An antibody approaching this site had to solve two chemical problems at once: covering nonpolar side chains displayed on helices and a loop, and accommodating the charged and polar groups among them, which are costly to strip of water. The target was a helix-turn-helix conjugative transposon-like domain-containing protein from Bacillota, possibly represented by a single domain.

Target sequence: MKMEFEELLFRAKADDKQAVEQIIEMYRPLVIKNALVNGVFDEDLYQELMVEVVKCIQYFEKLE

Starting antibody Fv: VH: EVQLVQSGAEVKKPGSSVKVSCKASGGTFSSYAFSWVRQAPGQGLEWMGVIIPMLGSTNYAQKFQGRVTITADESTSTAYMELSSLRSEDTAVYYCARNHLFHYAIASWGQGTLVTVSS VL: NFMLTQPHSVSESPGKTVTISCTRSSGDIGDHSVQWYQQRPGSAPTTVIYEGSLRPSGVPDRFSGSIDSSSNSASLTISGLKTEDEADYYCQSYSFSERVAVFGGGTKLTVL

The predicted pose of the binder on its target:
């Protein structure tokens, strides 16, 4: 897991779209968990959190 | 509230192309993924492909590779699906869909566009 | 690549409970996102379950979803059946190898 995640980050920096999607998939359970409001799934919150994950990945891709 | 409004029904001849539009309202257009799903008469749902503008990516089901093109125009909040080399088997209702979550988890569906391919 | 298999039809009486299965042919169903869609005749589909068990806003709590790893299947359960539940139901999941979504064949629910 640890080495695989670091390799995915390196691949994402090289504009590997499949690696980006795998990183998103790794965070999906955490995003779902944080989108539960009093045990009820908040679809808008999920979308907002997922957009932030994507933005973080895109920012990382631009770092030297 | 999200609304997806598709272009009207079309009648096409074999060998031609069709381009169906899907205008989205509600939310930020570029933050979502847009999928296209078709349904032949009396048959089940068949996934065709997706565009994810925020990731700069598209994916197509292998069955449609080379025949389908999915695009998005942020300035008009409109997604498009173009299917070429039409055959009678392509007669179906074509749905656009907006994914809140992922390119494969559909949150909202358009009303559908009937495309009839007949000789 | 994989397939999702659903029974062609199921039926049950008003007020009773029905379960619709969705079996994945390869890969662990519990490692993937599973959605359920309802389609009434002449209408576009609507989403009734996300992620195996999550209900969207506005979907009654008598709709529930579950995953059974031992049979490699997802299930949609509808309790307190109403005649308005009569529809076609589709499960859907993702293929990582092909990077595409896959629908089950659909199940026609009849409420008698």
């Amino acid at each position: 897991m640890k080495m695989e995640f670091e390799e995915l980050l390196f691949r994402a920096k090289a504009d590997d779209k499949q690696a980006v999607e795998q990183i998103i998939e790794m965070y999906r359970p955490l995003v779902i968990k944080n989108a539960l409001v009093n045990g009820v799934f908040d679809e808008d919150l999920y979308q907002e959190l997922m957009v932030e994950v994507v933005k973080c990945i895109q920012y990382f891709e631009k770092l030297e | 509230e999200v609304q997806l409004v598709q272009s009207g029904a079309e009648v096409k001849k074999p060998g031609s192309s069709v381009k169906v539009s899907c205008k989205a309202s509600g939310g930020t257009f570029s933050s979502y993924a847009f999928s296209w799903v078709r349904q032949a008469p009396g048959q089940g749902l068949e996934w065709m492909g997706v565009i994810i503008p925020m990731l700069g990516s598209t994916n197509y089901a292998q069955k449609f590779q080379g025949r389908v093109t999915i695009t998005a125009d942020e300035s008009t909040s409109t997604a498009y699906m173009e299917l070429s080399s039409l055959r009678s088997e392509d007669t179906a209702v074509y749905y656009c869909a907006r994914n809140h979550l992922f390119h494969y988890a559909i949150a909202s569906w358009g009303q559908g566009t009937l495309v009839t391919v007949s000789s | 690549n994989f397939m999702l298999t659903q029974p062609h039809s199921v039926s049950e009486s008003p007020g009773k409970t029905v379960t619709i299965s969705c079996t994945r042919s390869s890969g662990d169903i519990g490692d993937h996102s599973v959605q359920w869609y309802q389609q009434r005749p002449g209408s576009a589909p609507t989403t009734v379950i996300y992620e195996g068990s999550l209900r969207p806003s506005g979907v009654p709590d008598r709709f529930s979803g579950s995953i059974d790893s031992s049979s490699n299947s997802a299930s949609l359960t509808i309790s307190g059946l109403k005649t308005e539940d009569e529809a076609d139901y589709y499960c859907q999941s993702y293929s990582f190898s092909e990077r595409v979504a896959v629908f089950g064949g659909g199940t026609k629910l009849t409420v008698l």

All structures were modeled, so every effect on binding should be read as a prediction rather than a measurement. Antibody residues are marked HC (heavy chain) or LC (light chain) and numbered sequentially along each chain; unmarked residues belong to the target. Each candidate was made from, and compared with, the best design so far, called the baseline.

The first candidate, LC F96Y, was predicted to bind about as well as the starting design. In CDR-L3, LC Phe96 had rested against Glu25, whereas the tyrosine made no steady target contact. Its added hydroxyl found no lasting partner there, and the baseline was unchanged.

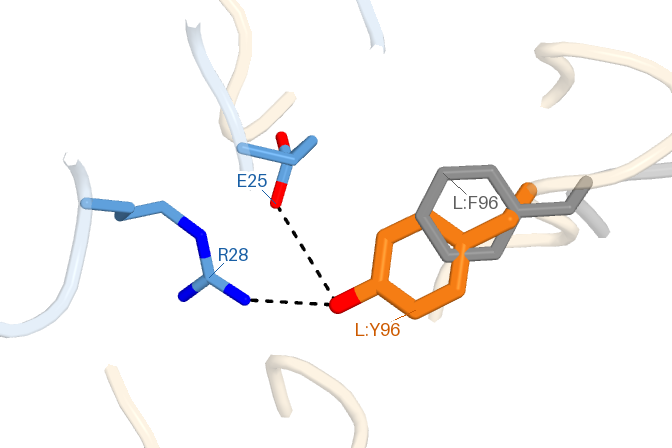
LC F96Y beside target Glu25 and Arg28, with the old side chain in gray, the new one in orange and target residues in blue. Each close-up shows one of several predicted models, with close polar atoms joined by dashes; only those that persist from model to model count as bonds in the text.

HC L101A, in CDR-H3, was predicted to bind better. The leucine had packed against Tyr46; alanine kept that contact, added Met50 and formed a backbone hydrogen bond to Gln47. Nearby, HC Phe102 exchanged Ile24 for Val51, and HC Tyr104 gained a hydrogen bond to Glu21. The smaller side chain probably let the loop settle closer to the helix. This candidate became the baseline.

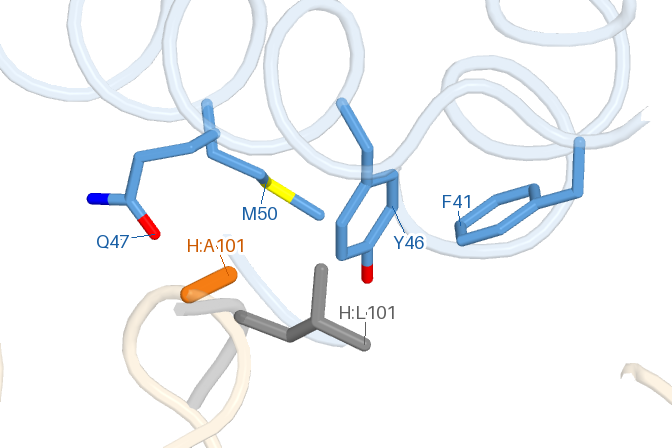
HC L101A with target Phe41, Tyr46, Gln47 and Met50.

At the neighboring position, HC F102E was predicted to bind far worse and was discarded. The phenylalanine had covered Met50, Val51 and Val54. The variant could not be placed reliably on the target, so its contacts were unknown, although a carboxylate would plausibly be ill suited to such a nonpolar patch.

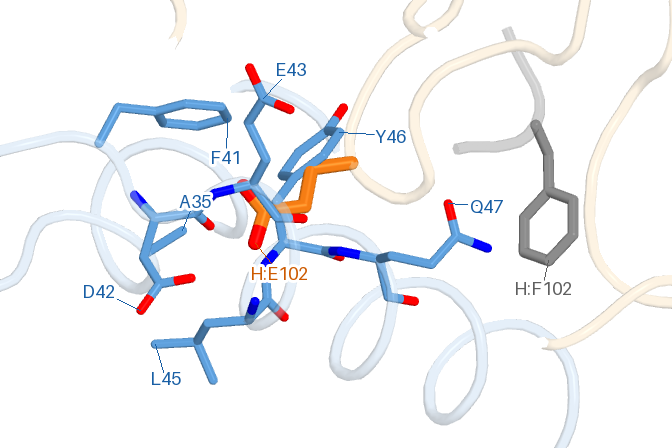
HC F102E laid onto the earlier design's pose, with target residues including Phe41, Glu43, Tyr46 and Gln47.

With HC H100F, also in CDR-H3, the antibody was predicted to bind better. Histidine had touched only Tyr46, while phenylalanine also reached Phe41 and Glu43, suggesting that a nonpolar ring suited this aromatic corner. HC Arg98 gained a salt bridge to Glu43, although hydrogen bonds from HC Ser57 to Glu21 and LC Tyr50 to Glu43 were lost. The mutation joined HC L101A in the baseline.

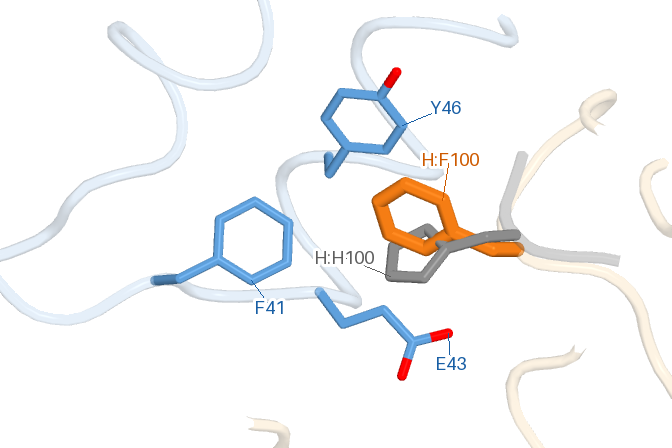
HC H100F with target Phe41, Glu43 and Tyr46.

LC S53N left predicted binding essentially unchanged. Neither serine nor asparagine at this CDR-L2 position engaged the target steadily, as befits a polar exchange outside the contact surface. It was not carried forward.

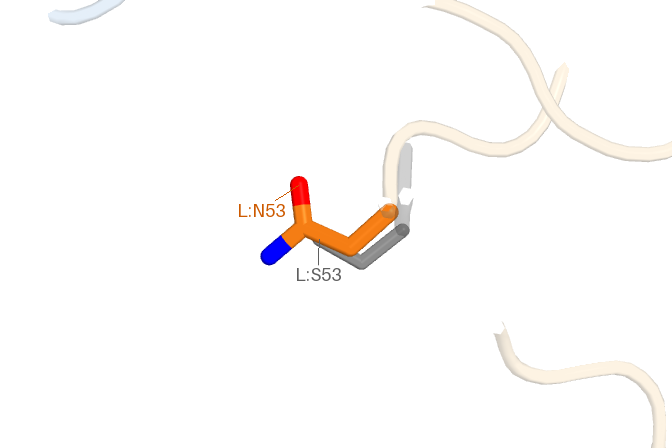
LC S53N, with no target residue close enough to be drawn.

The candidate bearing HC R98K was predicted to bind much like the baseline. Lysine preserved the salt bridge from the base of CDR-H3 to Glu43, and LC Tyr50 regained its hydrogen bond to that glutamate. Either cation apparently served, and the baseline kept arginine.

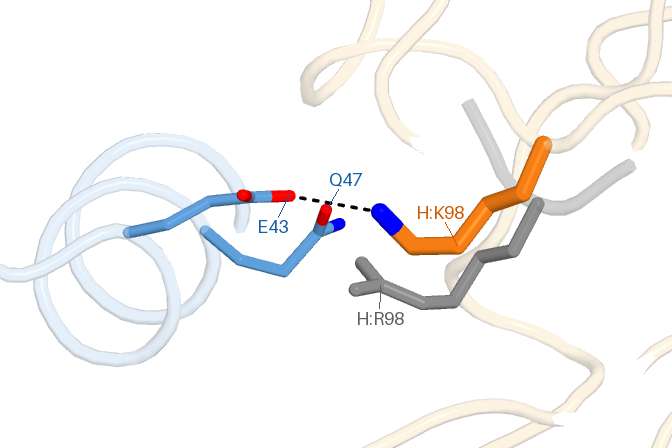
HC R98K with target Glu43 and Gln47.

In CDR-L1, LC H32Q gave a candidate predicted to bind better. Neither histidine nor glutamine made a steady target contact. Elsewhere, LC Tyr50 recovered its hydrogen bond to Glu43 and LC Arg99 its packing against Gln18, while LC Phe96 lost a contact with Glu21. The effect may have been indirect, but the contacts did not clearly explain it. The baseline now carried this mutation alongside HC H100F/L101A.

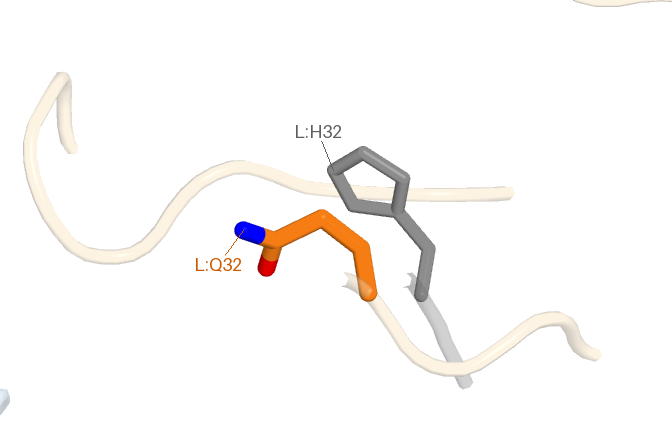
LC H32Q, with no target residue near enough to appear.

HC S31I, in CDR-H1, was predicted to bind far worse and was set aside. Serine had made a backbone hydrogen bond to Gln47; isoleucine instead packed against Gln47 and Val51. Despite new hydrogen bonds elsewhere, HC Met54 lost Val51, Lys55 and its backbone bond to Gln58. The branched side chain may have crowded CDR-H2 away from the helix.

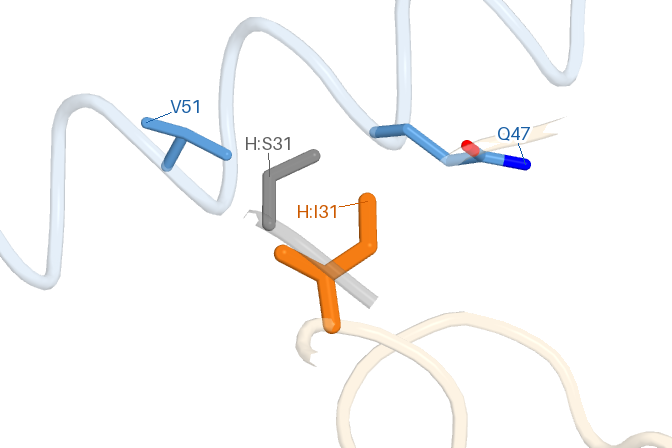
HC S31I with target Gln47 and Val51.

Far worse binding was predicted for HC L55M, in CDR-H2. Methionine retained leucine's backbone hydrogen bond to Lys17 and its contacts with Val20 and Ile24, but no longer reached Val54. HC His103 also parted from Tyr46. Leucine's branched shape seemed to bridge these nonpolar residues in a way that a flexible, linear chain could not, and leucine stayed.

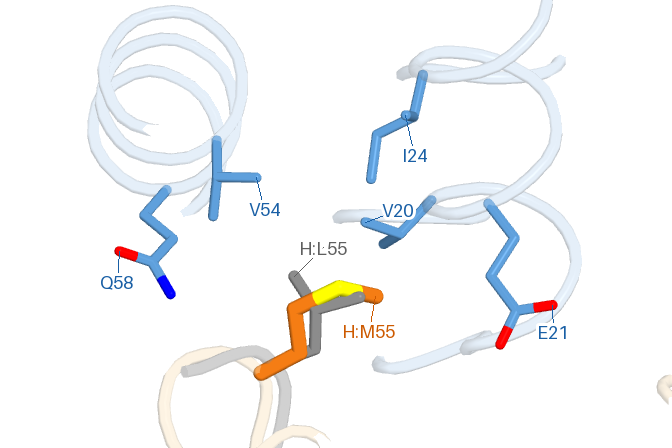
HC L55M with target Val20, Glu21, Ile24, Val54 and Gln58.

The HC F102V candidate was predicted to bind worse and was not kept. In this baseline the CDR-H3 phenylalanine spanned Ile24, Met50, Val51 and Val54, of which valine reached only Ile24. The salt bridge from HC Arg98 to Glu43 also disappeared. Together with the glutamate result, this suggested that the position needed size as well as nonpolar character.

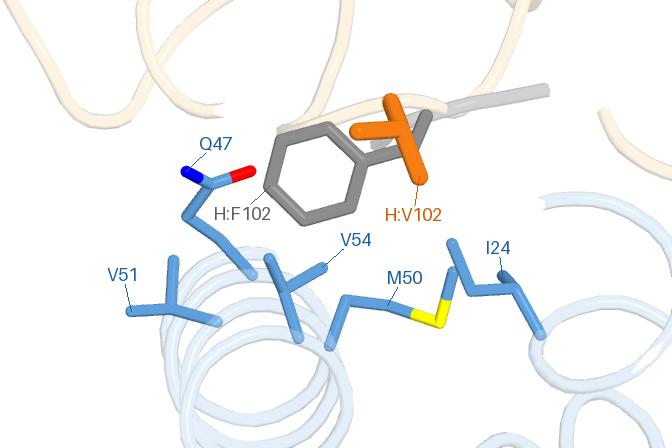
HC F102V with target Ile24, Gln47, Met50, Val51 and Val54.

After HC I52V, in CDR-H2, the antibody was predicted to bind far worse. Isoleucine had only grazed Glu21, and valine made no steady contact, a difference too small to explain the result. Since HC Leu55 lost Val20 and HC His103 lost Tyr46, the isoleucine may have braced the binding loops. It was retained.

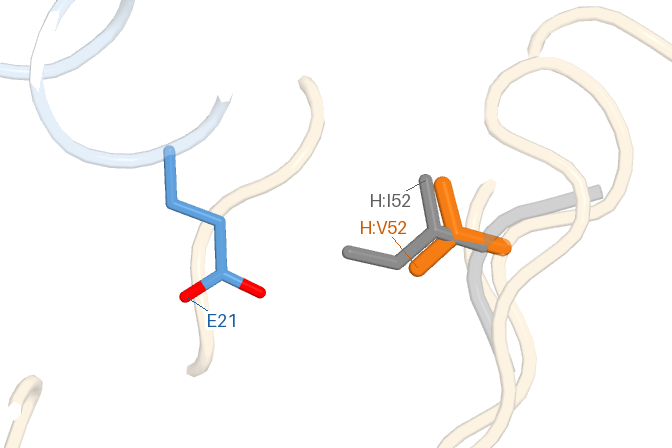
HC I52V beside target Glu21.

LC R99L, in CDR-L3, was predicted to bind far worse. Arginine had lain against Gln18 and formed a salt bridge with Glu21. Leucine touched both residues but offered no charge, so it probably covered the carboxylate without compensating for the displaced water. The mutation was dropped.

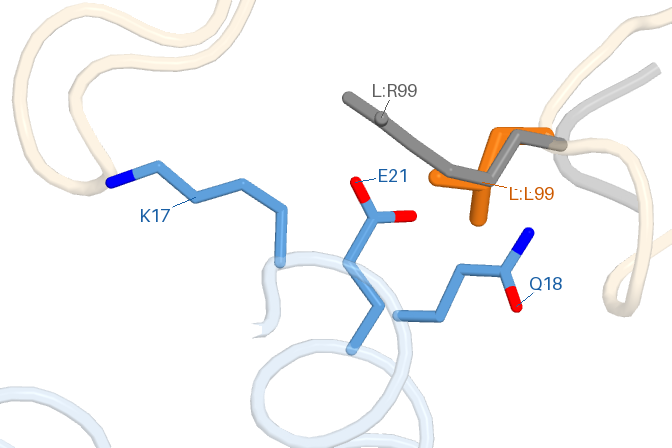
LC R99L with target Lys17, Gln18 and Glu21.

For LC E51L, in CDR-L2, the prediction was far worse binding. Glutamate had formed a salt bridge with Arg28, whereas leucine leaned against Ile32 and Phe41. The new hydrophobic contacts apparently could not repay the loss of the charge pair, and the baseline stood.

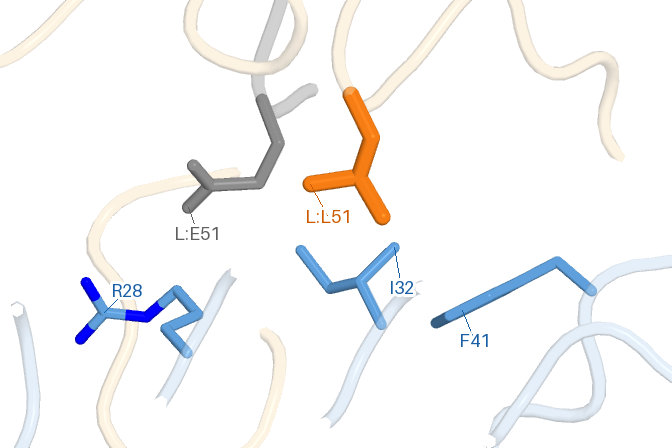
LC E51L with target Arg28, Ile32 and Phe41.

At the same position, LC E51Y was also predicted to bind far worse. Tyrosine met Ile32 and Phe41 and added a hydrogen bond to Tyr46, but the bridge to Arg28 was again absent, and HC Met54 lost Val51 and Lys55. Both neutral replacements thus pointed to a need for negative charge. Glutamate remained.

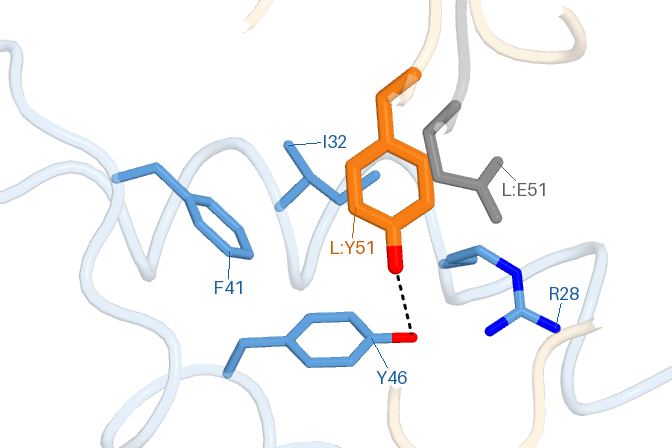
LC E51Y with target Arg28, Ile32, Phe41 and Tyr46.

Introducing HC Y104R into CDR-H3 produced a candidate predicted to bind far worse. Tyrosine's hydrogen bond to Glu21 gave way to a salt bridge with Glu25, but the new arginine also pressed against target Arg28. Repulsion between like charges, together with the separation of HC His103 from Tyr46, may have outweighed the new pairing. The candidate was rejected.

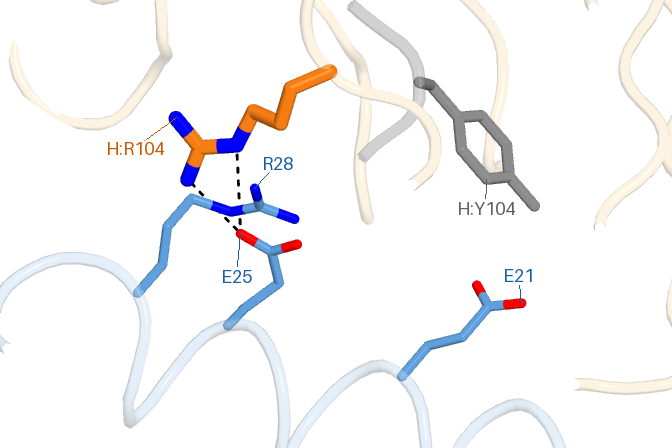
HC Y104R with target Glu21, Glu25 and Arg28.

HC F100P was predicted to bind far worse and was not adopted. Where phenylalanine had contacted Phe41, Glu43 and Tyr46, proline kept only Glu43. Besides giving up both aromatic partners, it may have distorted CDR-H3, because proline restricts the backbone and lacks an amide hydrogen.

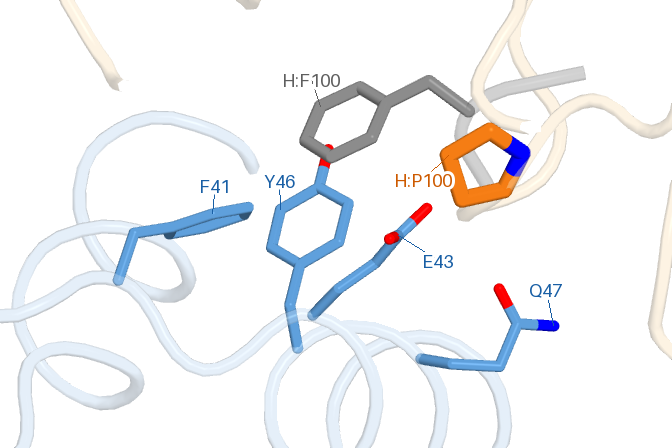
HC F100P with target Phe41, Glu43, Tyr46 and Gln47.

With HC F100W, predicted binding was again far worse than the baseline. Tryptophan lay against Glu43 and Gln47, having lost Phe41 and Tyr46, and the HC Arg98 salt bridge broke. Aromaticity alone therefore seemed insufficient, with the larger indole probably unable to sit where the phenyl ring had. Phenylalanine was kept.

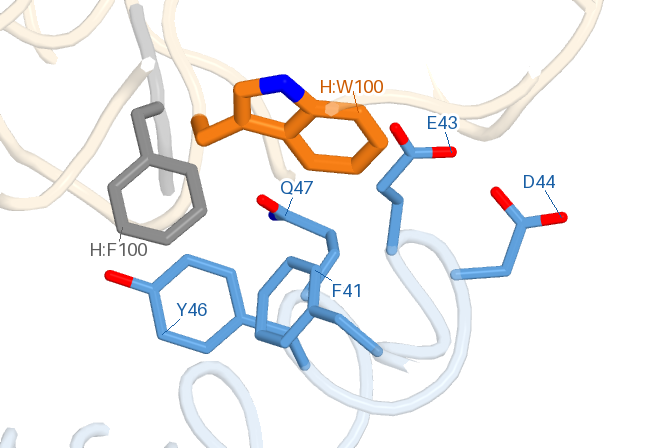
HC F100W with target Phe41, Glu43, Asp44, Tyr46 and Gln47.

The HC R98N candidate was predicted to bind far worse and did not replace the baseline. Asparagine lost the salt bridge to Glu43 and made no steady target contact, while HC Phe100 lost Phe41. Since lysine had been tolerated, the likely requirement was a positive charge on a long side chain.

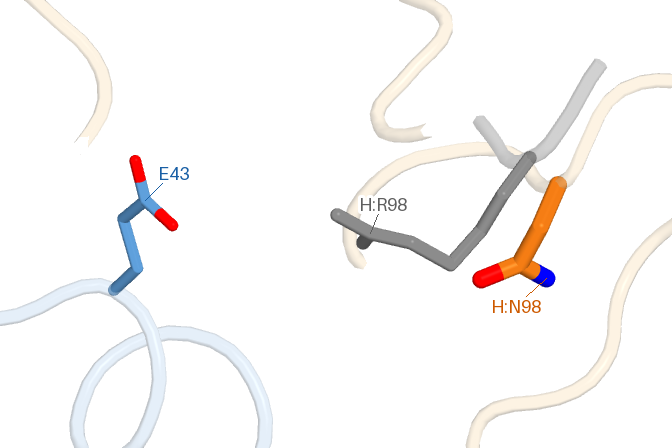
HC R98N beside target Glu43.

The best design overall combined HC H100F/L101A with LC H32Q. It was predicted to bind far better than the starting antibody, although its interface was modeled with only moderate confidence.

Final sequence: VH: EVQLVQSGAEVKKPGSSVKVSCKASGGTFSSYAFSWVRQAPGQGLEWMGVIIPMLGSTNYAQKFQGRVTITADESTSTAYMELSSLRSEDTAVYYCARNFAFHYAIASWGQGTLVTVSS VL: NFMLTQPHSVSESPGKTVTISCTRSSGDIGDQSVQWYQQRPGSAPTTVIYEGSLRPSGVPDRFSGSIDSSSNSASLTISGLKTEDEADYYCQSYSFSERVAVFGGGTKLTVL

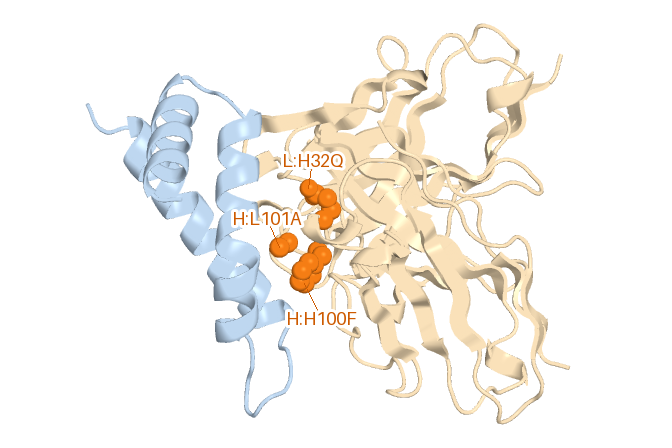
The whole final complex, with the target in pale blue, the antibody in pale orange and side chains that differ from the start as orange spheres.

Taken together, the predictions favored a closely fitted nonpolar core. In CDR-H3, this meant a phenyl ring at HC position 100 against Phe41 and Tyr46, a small residue at HC 101, and a large hydrophobic side chain at HC 102 across Ile24, Met50, Val51 and Val54. HC Met54 and HC Leu55 extended that surface, perhaps supported by HC Ile52. Serine was preferred to isoleucine at HC 31, and glutamine to histidine at LC 32, the latter for unclear reasons.

Around that core, the models favored complementary partners for the target's charges: arginine or lysine at HC 98 for Glu43, arginine at LC 99 and a hydrogen-bonding tyrosine at HC 104 for Glu21, and glutamate at LC 51 for Arg28. They argued against trading these salt bridges for extra packing, placing a charge on the nonpolar patch or a cation beside Arg28, and assuming that a similar hydrophobic side chain would fit equally well.